Scientist: What surface does this nanobody cover? The target is the B5 domain of the phenylalanine--tRNA ligase beta subunit from Mesoplasma florum.

Target: NYDNVYSITLEKVQDILGIEITVEEIISLFRTLDIEISVKKSELTFTVDKNRTDLYGKNDLCEEIARLYGYDNIIE

Starting nanobody: QVQLVESGGGLVQAGGSLRLSCAASGSTISGYNVGWYRQAPGKQRDFLAVILDNGKTVYADSVKGRFTISRDNAKNTAYLQMNSLKVEDTAVYYCAAWPNGINAKRYWGQGTQVTVSS

Colleague: Mainly a helix bearing the target's Glu24, Glu25 and Ile27, the loop after it with Arg31, and a strand running through Val39. The binder meets these with CDR2, CDR3 and framework residues, numbered sequentially along the chain. All structures and binding outcomes here are computed, with nothing measured.

Scientist: Take L52P. The binder's Leu52, in CDR2, rests against the target's Arg31. What happens?

Colleague: A large predicted loss, with no reliable pose. Proline has less reach than leucine and restricts the backbone, so it may distort CDR2.

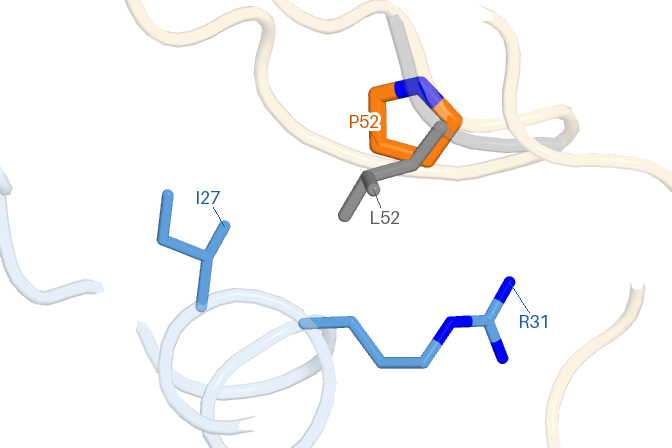
L52P, overlaid on the earlier pose near Ile27 and Arg31, with the old side chain gray, the new one orange and target residues blue. Dashes in these pictures mark polar contacts in a single prediction; the discussion ignores those that don't recur across predictions.

Scientist: And I102N? In CDR3, Ile102 lies against the target's Glu25, Tyr69 and Asn73.

Colleague: Computed binding goes down, and the pose becomes uncertain. A polar amide is probably a poor replacement for a hydrocarbon against a tyrosine ring and the carbons of a glutamate.

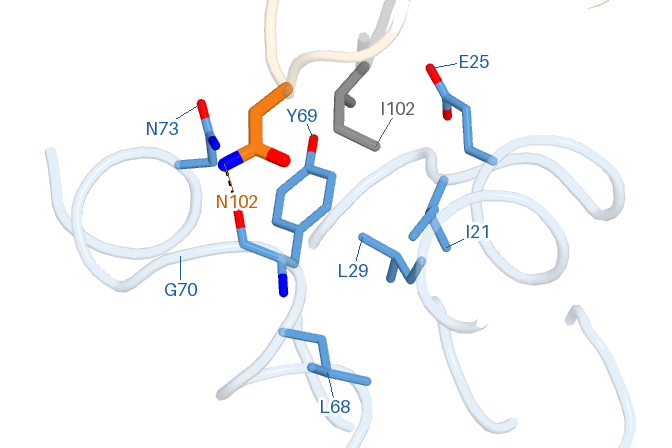
I102N near the target's Glu25, Tyr69 and Asn73.

Scientist: What about W98F, also in CDR3? The tryptophan leans on the target's Glu24.

Colleague: The predicted effect is positive, making this variant the incumbent, the design to beat. Phe98 still touches Glu24, and its smaller ring may fit more easily. The contacts don't explain the gain, though: the binder's Lys64 loses a salt bridge to Glu36, and its Ile102 leaves Asn73.

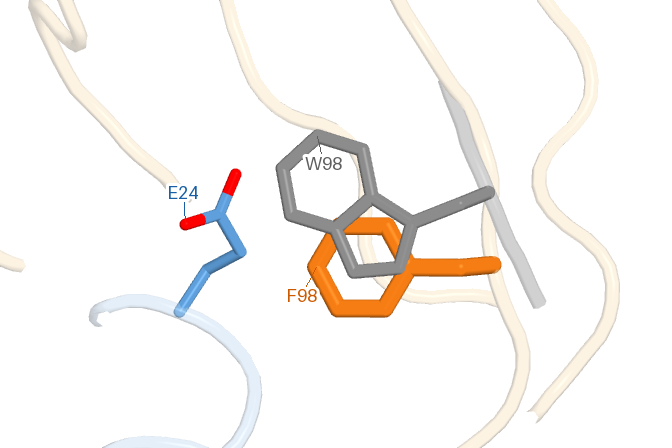
W98F beside the target's Glu24.

Scientist: Now N54T/K56V/F98Y/I102H. In CDR2, Asn54 hydrogen-bonds to the target backbone at Arg31, and Lys56 does so at Leu33 and Ile35. Phe98 touches the target's Glu24, and Ile102 its Ile21, Glu25, Leu29 and Tyr69.

Colleague: Together they are predicted to be very harmful, and no dependable pose emerges. Valine cannot make lysine's side-chain hydrogen bonds, and histidine brings polarity to a largely nonpolar patch. Either could matter, but the blame can't be assigned.

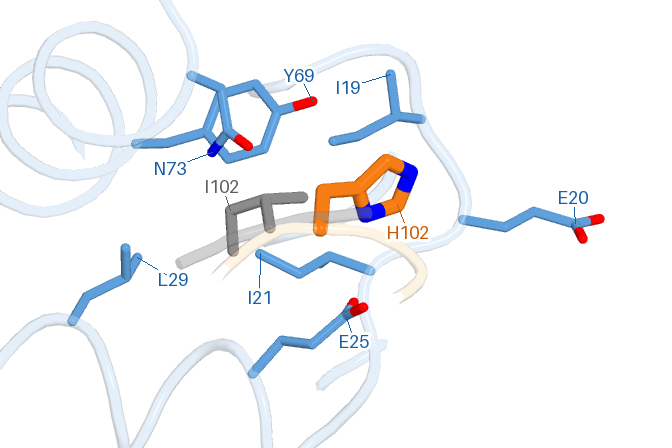
I102H, one of this variant's substitutions, near the target's Ile21, Glu25, Leu29 and Tyr69.

Scientist: How does K56F/Y59F/N100D/R106H fare? Lys56 has those backbone bonds, and Tyr59 in CDR2 grazes the target's Val39. In CDR3, Asn100 contacts the target's Arg31, while Arg106 forms a salt bridge with its Glu24.

Colleague: Computed binding falls steeply, and the binder can't be placed with confidence. Phenylalanine has no side-chain donor for the target backbone, and mostly neutral histidine is unlikely to keep a salt bridge. Again, no substitution is isolated.

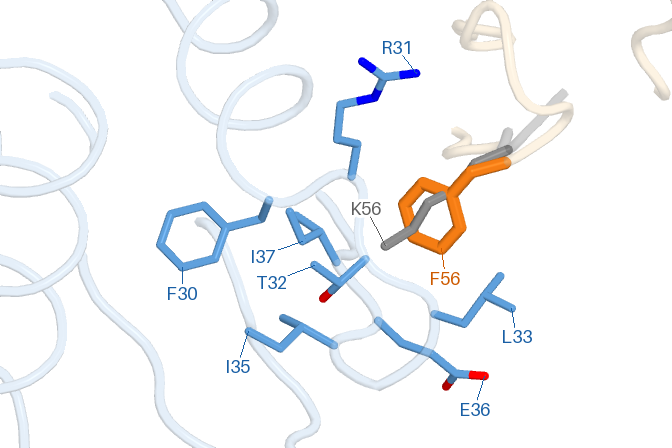
K56F near the target's Arg31, Leu33 and Ile35.

Scientist: Consider D53H/K56F/I102V/R106N. Asp53 in CDR2 pairs with the charge of the target's Arg31. Lys56 holds the target backbone, Ile102 sits on the patch around Tyr69, and Arg106 pairs with Glu24.

Colleague: The predicted effect is strongly negative, without a trustworthy pose. The variant removes the charges behind those salt bridges along with lysine's donor group, and the costs may add up. The Phe98 design remains the incumbent.

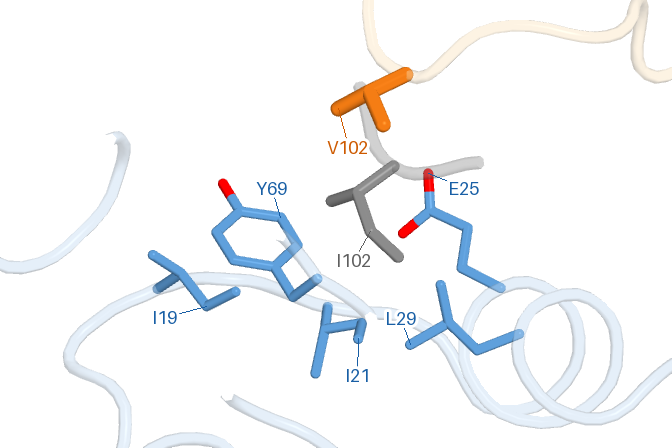
I102V, overlaid on the earlier pose near the target's Ile21, Glu25, Leu29 and Tyr69.

Scientist: What does F98Y do alone, where the ring meets the target's Glu24?

Colleague: It is predicted to be harmless, but no real improvement, so Phe98 stays. Tyrosine keeps the packing and adds a hydrogen bond to Glu24's backbone. The binder's Lys64 also regains Glu36, and its Ile102 regains Asn73. The new bond may only repay the cost of taking the hydroxyl out of water.

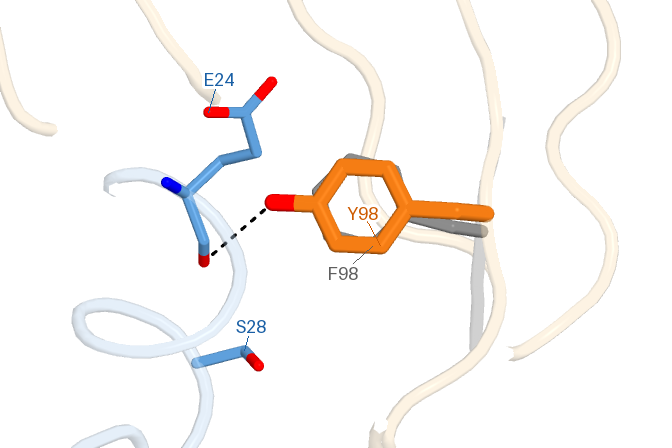
F98Y with the target's Glu24 and Ser28.

Scientist: And G101K? This CDR3 glycine only brushes the target's Glu25 and Ser28.

Colleague: That brings a predicted gain, and the incumbent now carries Lys101. The lysine makes just glancing contact with the target's Asn73 and Ile75, which explains little. A positive charge may simply suit this acidic neighbourhood.

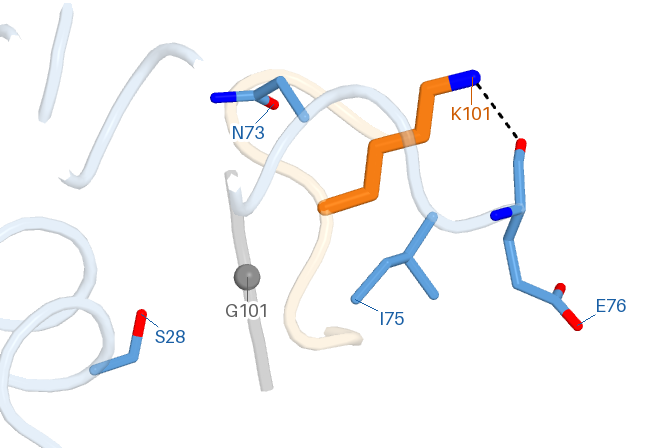
G101K near the target's Ser28, Asn73, Ile75 and Glu76.

Scientist: Then R106Y. In the incumbent, Arg106 hydrogen-bonds to the target's Thr22, lies against Glu24, and forms salt bridges with Glu24 and Glu25.

Colleague: Computed binding goes up, and Tyr106 is kept. It hydrogen-bonds to Thr22 and Glu24 and lies across both glutamates. A rigid ring with a hydroxyl seems to serve better than a flexible charged chain, perhaps because exposed salt bridges compete with water.

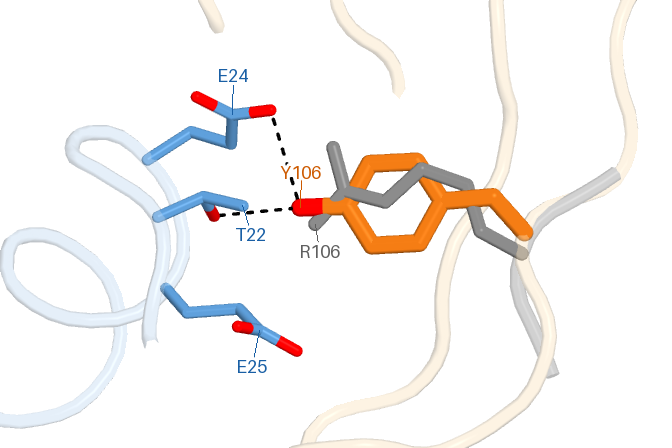
R106Y with the target's Thr22, Glu24 and Glu25.

Scientist: What of L52F? Leu52 now nestles against the target's Ile27, Ser28 and Arg31.

Colleague: It is predicted to be very harmful. Phe52 touches the same residues, and the binder's Asn100 gains a hydrogen bond to Arg31. However, the binder's Phe47 loses the target's Val23, and its Val50 loses Glu24 and Ile27. The larger ring probably props the binder away from the helix.

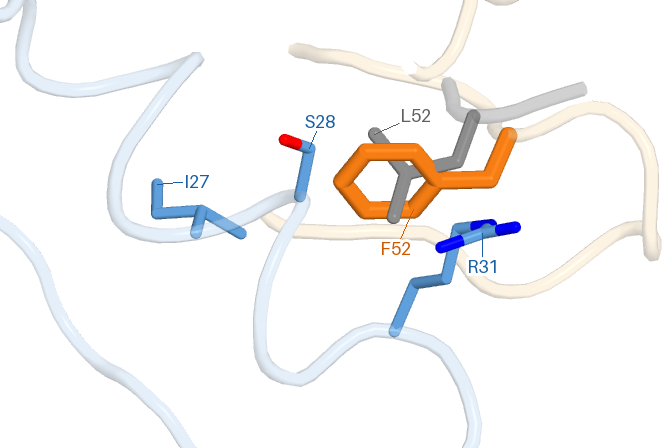
L52F against the target's Ile27, Ser28 and Arg31.

Scientist: How about Y59R? Tyr59 only skims the target's Ser38 and Val39.

Colleague: The predicted effect is neutral, so the incumbent stands. Arginine merely grazes Val39. This side chain seems too peripheral for its chemistry to matter much.

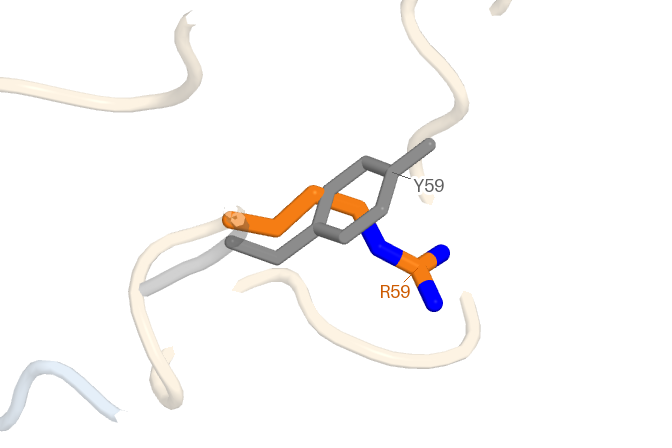
Y59R, with no target residue close enough to be drawn.

Scientist: Take V34I/Y59V/I102V/N103G. Val34 in CDR1 has no steady target contact, and Tyr59 has little. Ile102 touches the target's Ile21, Glu25, Leu29 and Tyr69, and Asn103 in CDR3 uses its backbone to hydrogen-bond to Glu25.

Colleague: The set is predicted to be helpful and becomes the incumbent. Neither Ile34 nor Val59 makes lasting contact with the target. Val102 keeps the same partners except Leu29, and Gly103 preserves the backbone bond. Smaller side chains might let CDR3 settle more comfortably, but the contacts don't account for the gain, and no single substitution earns the credit.

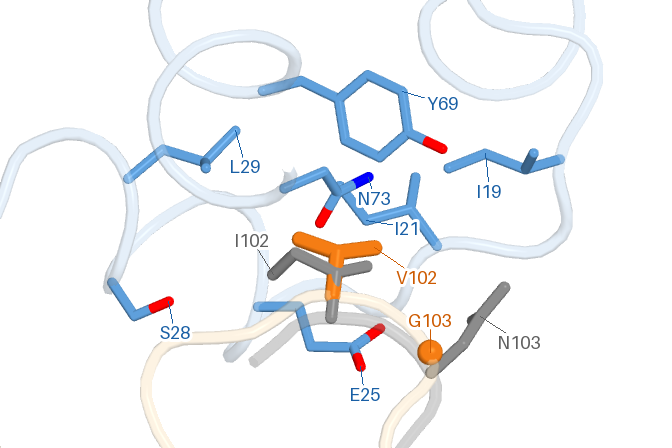
I102V and N103G near the target's Ile21, Glu25, Leu29 and Tyr69.

Scientist: And F98Y in this background, with Phe98 lying on the target's Glu24 and Glu25?

Colleague: Computed binding is about unchanged, and Phe98 stays. Tyrosine keeps that packing and again bonds to Glu24's backbone. In both backgrounds, the hydroxyl appears to be tolerated without adding much.

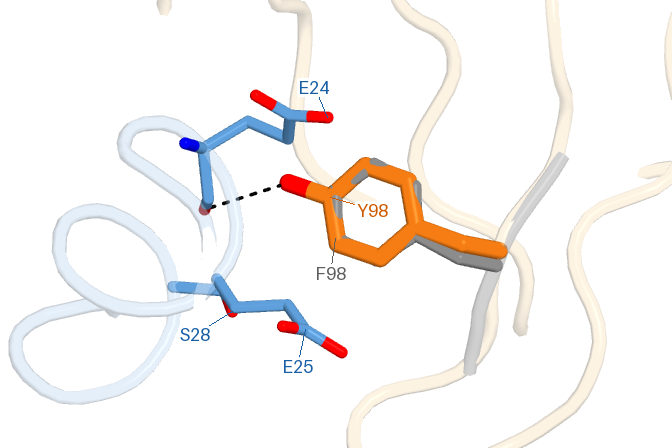
F98Y with the target's Glu24, Glu25 and Ser28.

Scientist: What happens with L52K, replacing the leucine against the target's Ile27, Ser28 and Arg31?

Colleague: The predicted loss is large, and no convincing pose remains. Lysine would put a positive charge beside both Arg31 and the nonpolar Ile27. Taken with proline and phenylalanine, this suggests the site needs leucine's shape as well as its hydrophobicity.

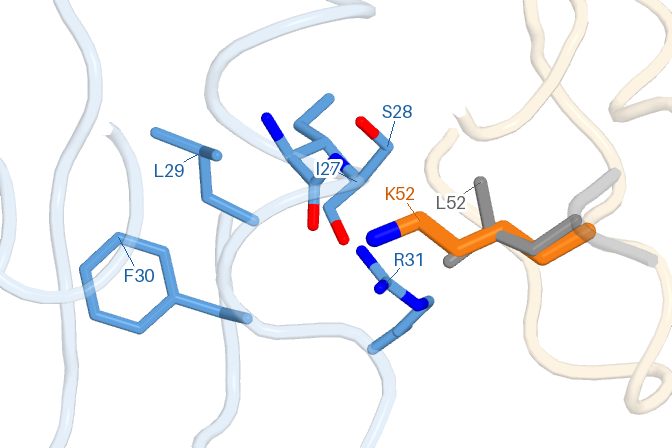
L52K, overlaid on the earlier pose near the target's Ile27, Ser28 and Arg31.

Scientist: And G103F? The glycine's backbone hydrogen-bonds to the target's Glu25.

Colleague: The predicted effect is negative. Phe103 keeps that bond and adds contact with the target's Ile19, so lost contacts aren't the explanation. Glycine and the earlier asparagine both adopt backbone turns that phenylalanine disfavors, so the loop may be strained.

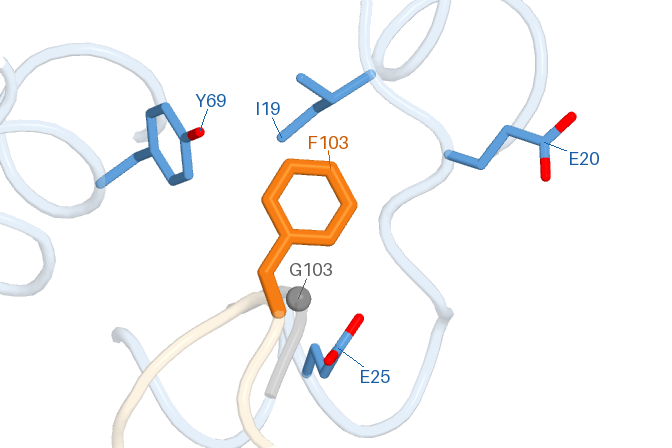
G103F near the target's Ile19, Glu20, Glu25 and Tyr69.

Scientist: What about F98L, where the ring spans the target's Glu24 and Glu25?

Colleague: Computed binding goes down. Leucine retains Glu24 but loses Glu25, and the binder's Phe47 also loses Glu24. A flat ring probably covers these glutamates better than a branched chain does.

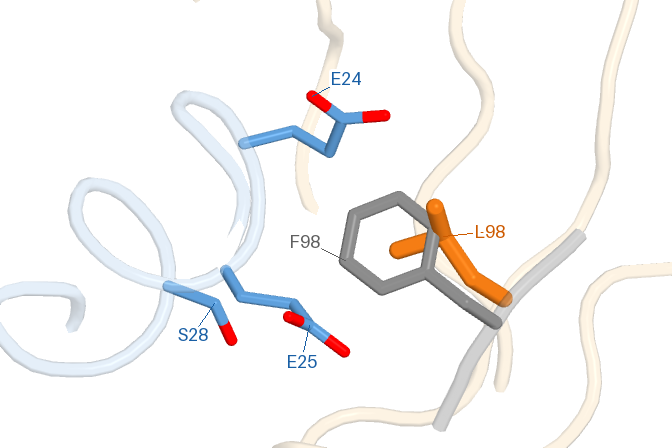
F98L with the target's Glu24, Glu25 and Ser28.

Scientist: Which design comes out best overall?

Colleague: The incumbent, carrying V34I/Y59V/W98F/G101K/I102V/N103G/R106Y. It shows a large predicted gain over the start, with a confidently modelled interface in which Lys101 now forms a salt bridge with the target's Glu76.

Final nanobody: QVQLVESGGGLVQAGGSLRLSCAASGSTISGYNIGWYRQAPGKQRDFLAVILDNGKTVVADSVKGRFTISRDNAKNTAYLQMNSLKVEDTAVYYCAAFPNKVGAKYYWGQGTQVTVSS

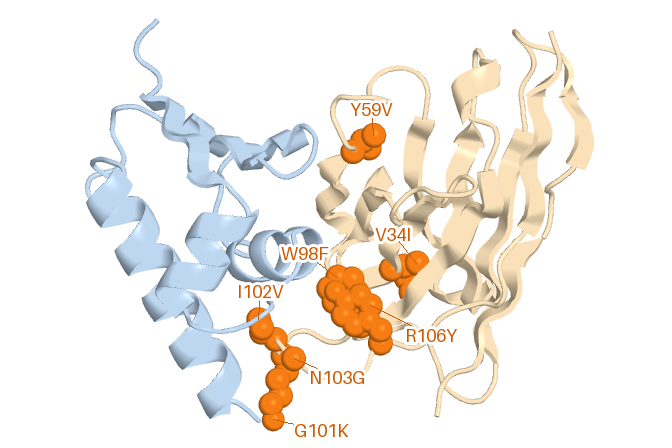
The final complex, with the target pale blue, the binder pale orange and side chains that differ from the start as orange spheres.

Scientist: So what does this target want from a binder?

Colleague: The predictions favor covering the target's Glu24 and Glu25 with aromatic rings: phenylalanine or tyrosine at binder position 98, and tyrosine at 106. They favor leucine at 52 against the target's Ile27 and Arg31, and a branched nonpolar residue at 102 against its Ile21 and Tyr69. Lysine suits 101, near the acidic end of the target. Position 103 works through its backbone and appears to prefer a small residue, while 59 is permissive.

The binder's Tyr37, Phe47, Val50, Val58 and Asp61 support the interface, though none is varied here. Its Asn54 and Lys56 hydrogen-bond to the target backbone and look worth keeping, although they change only alongside other residues.

The predictions argue against proline, a positive charge or an aromatic ring at 52, leucine at 98, a polar side chain at 102, a bulky ring at 103, and replacing several polar contacts at once.